A lysine on a helix of CysL, a bacterial HTH-type transcriptional regulator, stands out at this site: the starting minibinder surrounds it with both aromatic rings and acidic side chains.

Target sequence: MIDYRKLEAFCKVYELQSFSRAGKDLFLSQPTISAHVSALESELTVPLLDRMGRIVLPTEAGTILYKYAKKAFSSINAAKAEIAQLHDEIAGEIVIGGSTIPAHYLLPRVMAKYMLKNTNVDVSLKVADSEAIIQKLSDGDLSIGVVGAFENDPELTFIPIVDDELVVIAPPSYASMKEPLSAETLAEHSWVMRERGSGTRKSFANALAEQNVDIRSLPSVVQVESTNAVIQFVKAGMGLSITSRLAVSAEVERGELVILPVSNMKLSRQFFCVYHNRRHYFPAIHSFIQFLKDETRSMRVNAGIVHE

Starting binder, 76 residues: MDYEEYKERFFEEYPGLTEEEIEEQFRKWIRSAESREELLEIFEAIWYVLYEAEERGLVSEEIFDLYDYLFFEQFD

That lysine is target K24, and the binder faces the site with helices 3 and 4. All structures and binding changes here are computed predictions, not lab measurements. Every edit is on the binder, and each mutant is compared with the working design, meaning the best so far.

The first mutant has L to K at position 66 and Y to F at position 69. L66 only grazes target R54, while Y69 rests against it. The pair is predicted to be very damaging, leaving no reliable binding pose. A lysine near R54 may be repelled, though the lost hydroxyl could also matter.

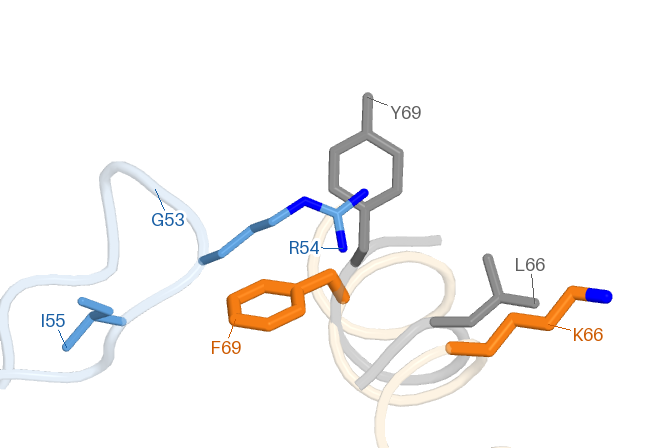
Y to F at position 69 and L to K at position 66 near target R54, with old side chains gray, new ones orange and target residues blue. Throughout, dashed lines are the polar contacts of just the one model drawn; the text goes by what most predictions agree on, which may be fewer bonds.

Next come W to Q at position 47, E to W at position 61 and F to Y at position 72. W47 lies across target S20, G23, K24, S29 and Q30, E61 forms salt bridges with target R21 and K24, and F72 touches target F19 and R51. The predicted effect is severely damaging. No dependable complex emerges, plausibly because broad packing and charge pairing disappear together.

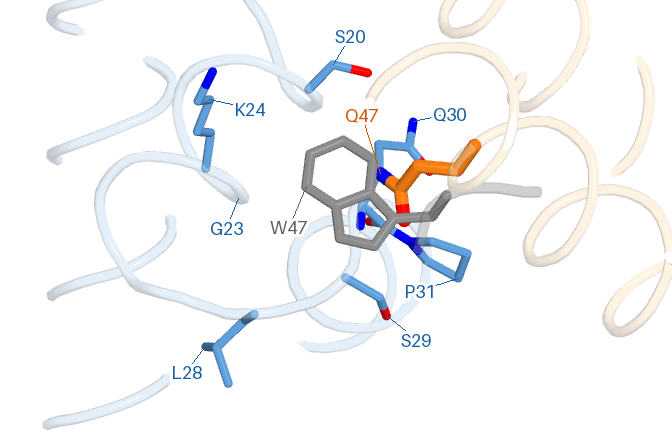
W to Q at position 47, with target S20, K24 and Q30.

Another mutant combines Y to S at position 48 with Q to H at position 74. Y48 leans on target S29, and Q74 has no stable contact. This is predicted to be advantageous, and both edits enter the working design. Neither new residue steadily touches the target, so contacts don't explain the gain.

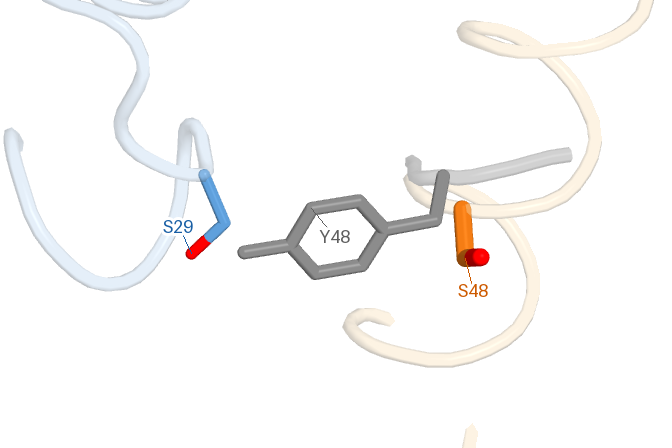
Y to S at position 48, beside target S29.

On helix 4, D to E at position 68 accompanies F to L at position 71. D68 hydrogen-bonds to target S18, S20 and Q30, including the S20 backbone, and F71 covers target Q30, P31 and S34. Together they are predicted to be highly damaging. The binder's placement becomes uncertain: glutamate may overshoot the polar pocket, or leucine may cover too little surface.

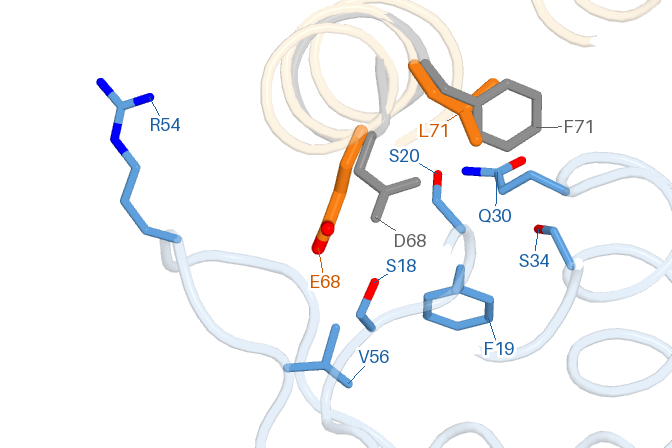
D to E at position 68 and F to L at position 71, overlaid on the earlier pose near target S20, Q30 and S34.

D to M at position 65 and F to V at position 71 replace a salt bridge to target R21 and that same ring over target P31. The prediction is strongly damaging, with no settled pose. Methionine cannot pair with arginine, and valine probably offers less reach and poorer helix support.

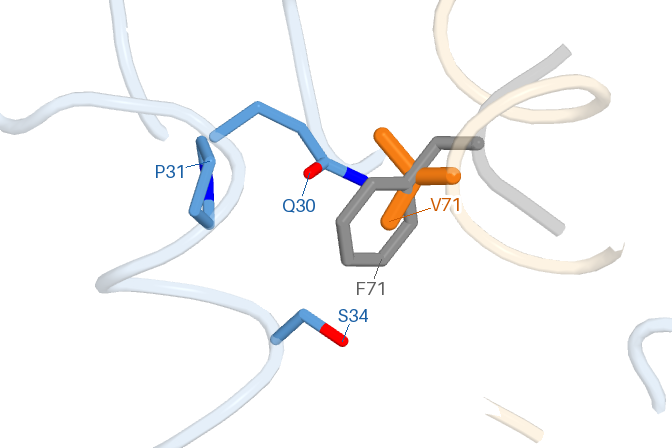
F to V at position 71, facing target Q30, P31 and S34.

Now take W to H at position 47, Y to Q at position 67 and F to Y at position 71. All the original rings touch target Q30, and Y67 and F71 also meet target P31. This mutant is predicted to be very damaging. It has no trustworthy pose, perhaps because the aromatic cover around Q30 is disrupted.

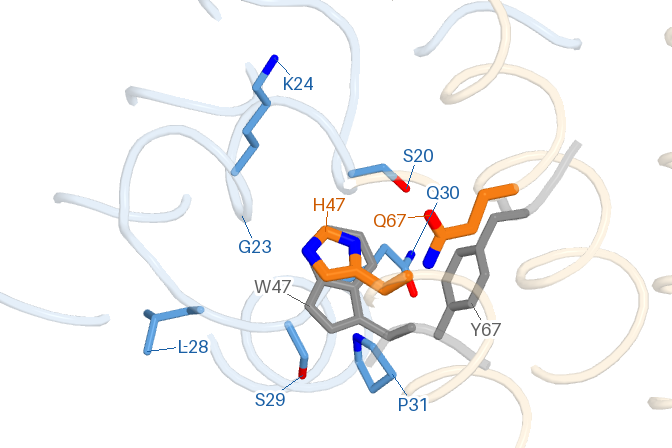
W to H at position 47 and Y to Q at position 67, near target K24, Q30 and P31.

W to S at position 47 and F to V at position 72 change the rings against target K24 and F19, respectively. A heavily damaging effect is predicted, without a convincing docked arrangement. The smaller side chains likely leave gaps.

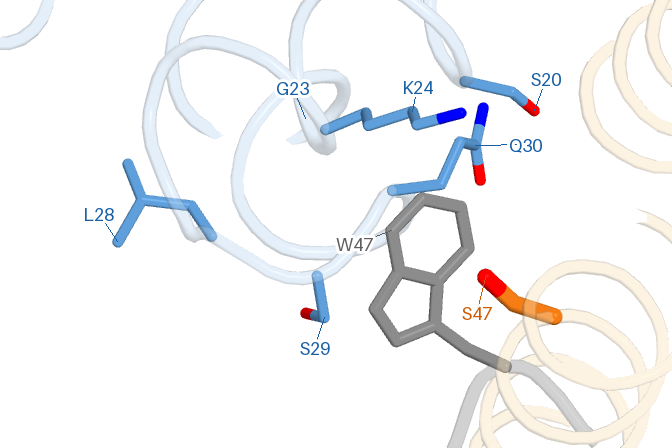
W to S at position 47, opposite target G23, K24 and S29.

F to M at position 26 comes with Y to D at position 69. F26, on helix 2, has no lasting target contact, while Y69 lies against target R54. The pair is predicted to be advantageous and is carried forward. D69 keeps the packing and adds a salt bridge to R54, which binder D65 now also touches, although binder D68 loses its hydrogen bond to target S18. The new charge pair is a likely reason, but M26 may contribute.

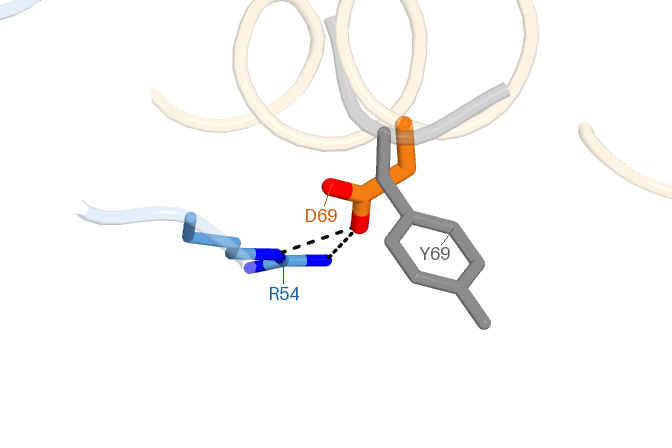
Y to D at position 69, beside target R54.

Q to L at position 25 and S to Y at position 48 alter residues with no steady hold on the target. They are predicted to be tolerated, with essentially no change, and are not kept. The restored Y48 touches target S29 again, suggesting that this contact matters little either way.

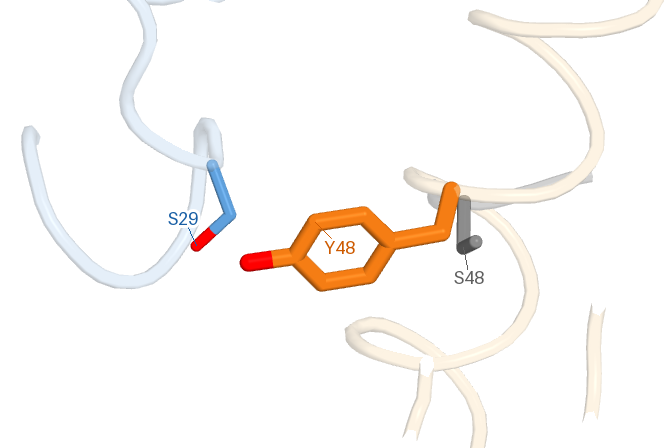
S to Y at position 48, next to target S29.

Consider E to D at position 44 with F to Y at position 72. E44 hydrogen-bonds to target S29 and touches P31, while F72 sits against target F19 and R51. The combination is predicted to be very damaging. D44 keeps S29 but loses P31, and Y72 keeps R51 but loses F19, although binder D68 regains target S18. The added hydroxyl may suit the nonpolar F19 contact poorly.

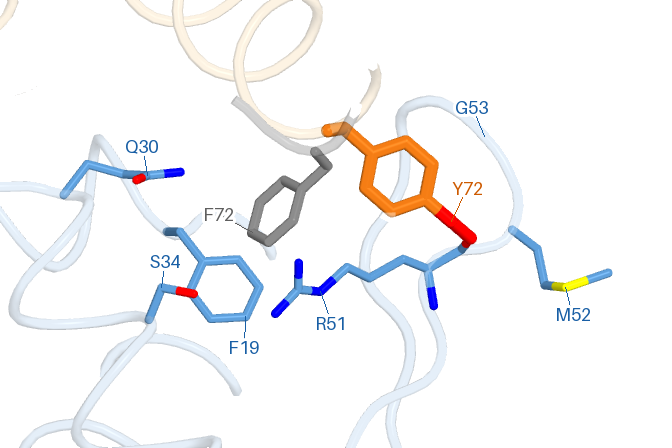
F to Y at position 72, among target F19, S34 and R51.

W to Q at position 47 and F to Q at position 72 put amides where rings meet target K24 and F19. The predicted result is severely damaging. No clear pose remains, probably because flexible, polar glutamine cannot replace a broad aromatic face.

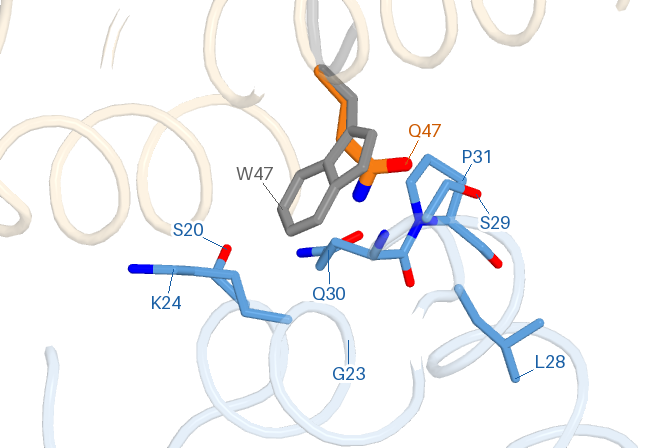
W to Q at position 47, superimposed on the earlier pose by target S20, K24 and Q30.

The next mutant carries E to P at position 54, L to E at position 66 and F to I at position 72. E54 pairs with target K24, L66 brushes target R54, and F72 contacts target F19 and R51. It is predicted to be highly damaging and cannot be placed reliably. Proline may distort helix 3 while removing a salt bridge, and isoleucine may fit F19 poorly.

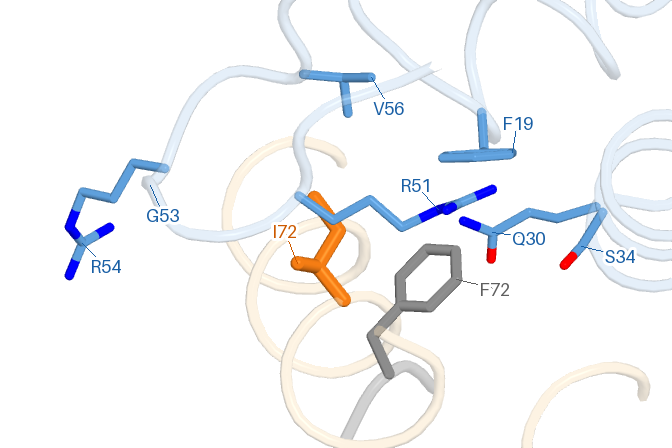
F to I at position 72, near target F19 and R51.

F to W at position 64 joins D to Q at position 69 and F to Q at position 72. F64 packs against target S20 and K24, with a backbone hydrogen bond to S20; D69 pairs with target R54; F72 meets target F19 and R51. These edits are predicted to be strongly damaging, and the pose is unresolved. Crowding, lost charge or lost packing could each be responsible.

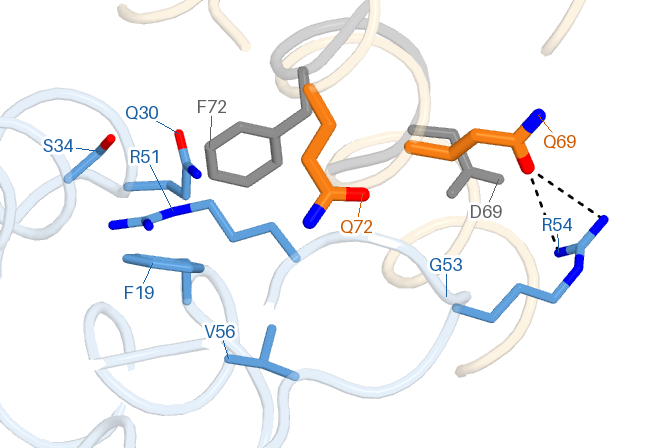
F to Q at position 72 and D to Q at position 69, with target F19, R51 and R54.

E to N at position 44 and E to Q at position 61 neutralize an acid touching target S29 and P31 and another now paired only with target R21. The mutant is predicted to be tolerated, about level with the working design, which stays unchanged. N44 retains only the S29 hydrogen bond, Q61 touches R21 and hydrogen-bonds to target S20 and K24, and binder F72 gains target S34. Neutral hydrogen bonding apparently suffices. Since P31 packing is lost here too, Y72 looks the likelier culprit in the earlier D44 mutant.

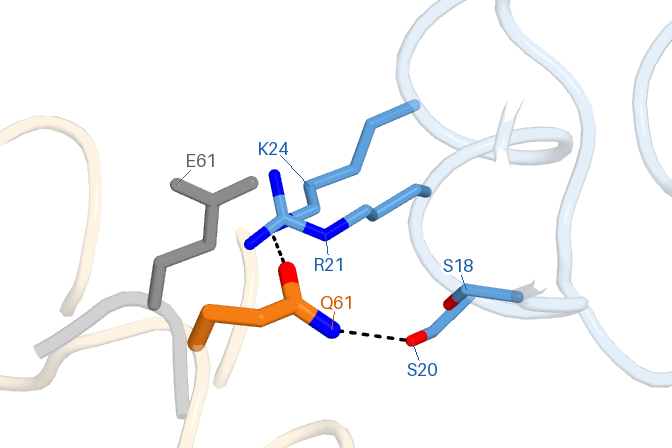
E to Q at position 61 near target S20, R21 and K24, with the old binder overlaid on the new pose.

W to Q at position 47 and F to E at position 71 exchange rings that flank target Q30. The outcome is predicted to be very damaging, with no credible pose. Lost packing probably matters, as might burying a charge against target P31.

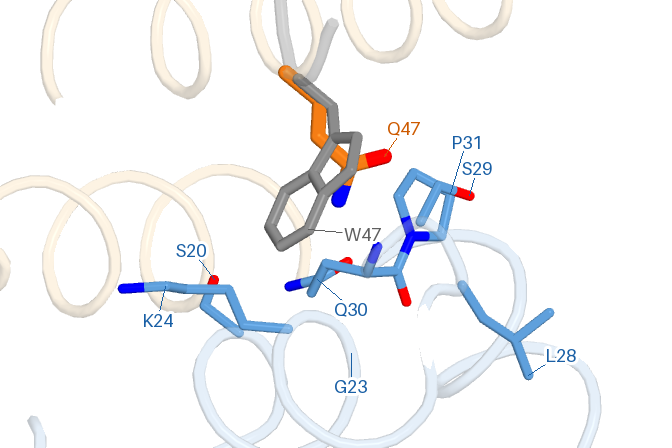
W to Q at position 47, placed on the earlier pose beside target K24, S29 and Q30.

Y to T at position 3 and Y to I at position 14 arrive with Y to L at position 51. The helix 1 tyrosines have no persistent target contact, whereas Y51 rests on target K24. This set is predicted to be advantageous and is kept. L51 still touches K24, and binder F72 gains target S34. Leucine seems sufficient against lysine's hydrocarbon stem, but no single edit can take the credit.

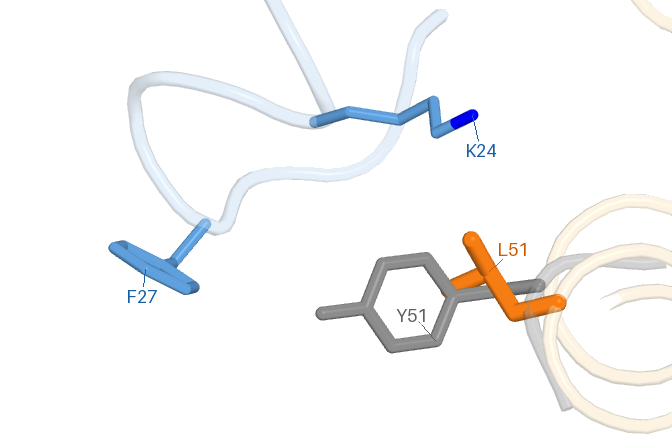
Y to L at position 51, with target K24 and F27.

That mutant is the best overall, predicted to bind far better than the start through a confidently modelled interface. It carries T3, I14, M26, S48, L51, D69 and H74.

Final sequence: MDTEEYKERFFEEIPGLTEEEIEEQMRKWIRSAESREELLEIFEAIWSVLLEAEERGLVSEEIFDLYDDLFFEHFD

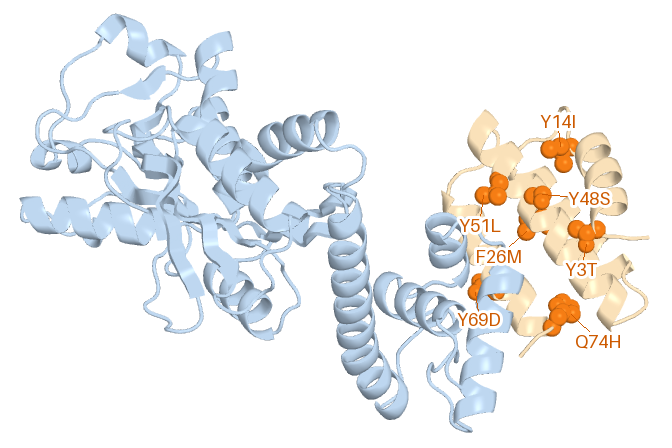
The final complex, with the target pale blue, the binder pale orange and side chains that differ from the start as orange spheres.

For this target, the predictions favor an aromatic core on the binder: W47 across target G23, K24 and S29, F64 against S20 and K24, Y67 and F71 over Q30 and P31, and F72 against F19, S34 and R51. They also favor a short acid at binder position 68 for target S20 and Q30, with acids at positions 54, 65 and 69 facing target K24, R21 and R54, respectively. Binder positions 44 and 61 appear to accept neutral hydrogen bonders, and position 51 accepts leucine.

The predictions argue against replacing binder W47, F71 or F72, even with similar rings, and more tentatively against lengthening D68, putting a charge at position 66 or placing proline in helix 3. Every mutant combines edits, so these single-position preferences remain inferences.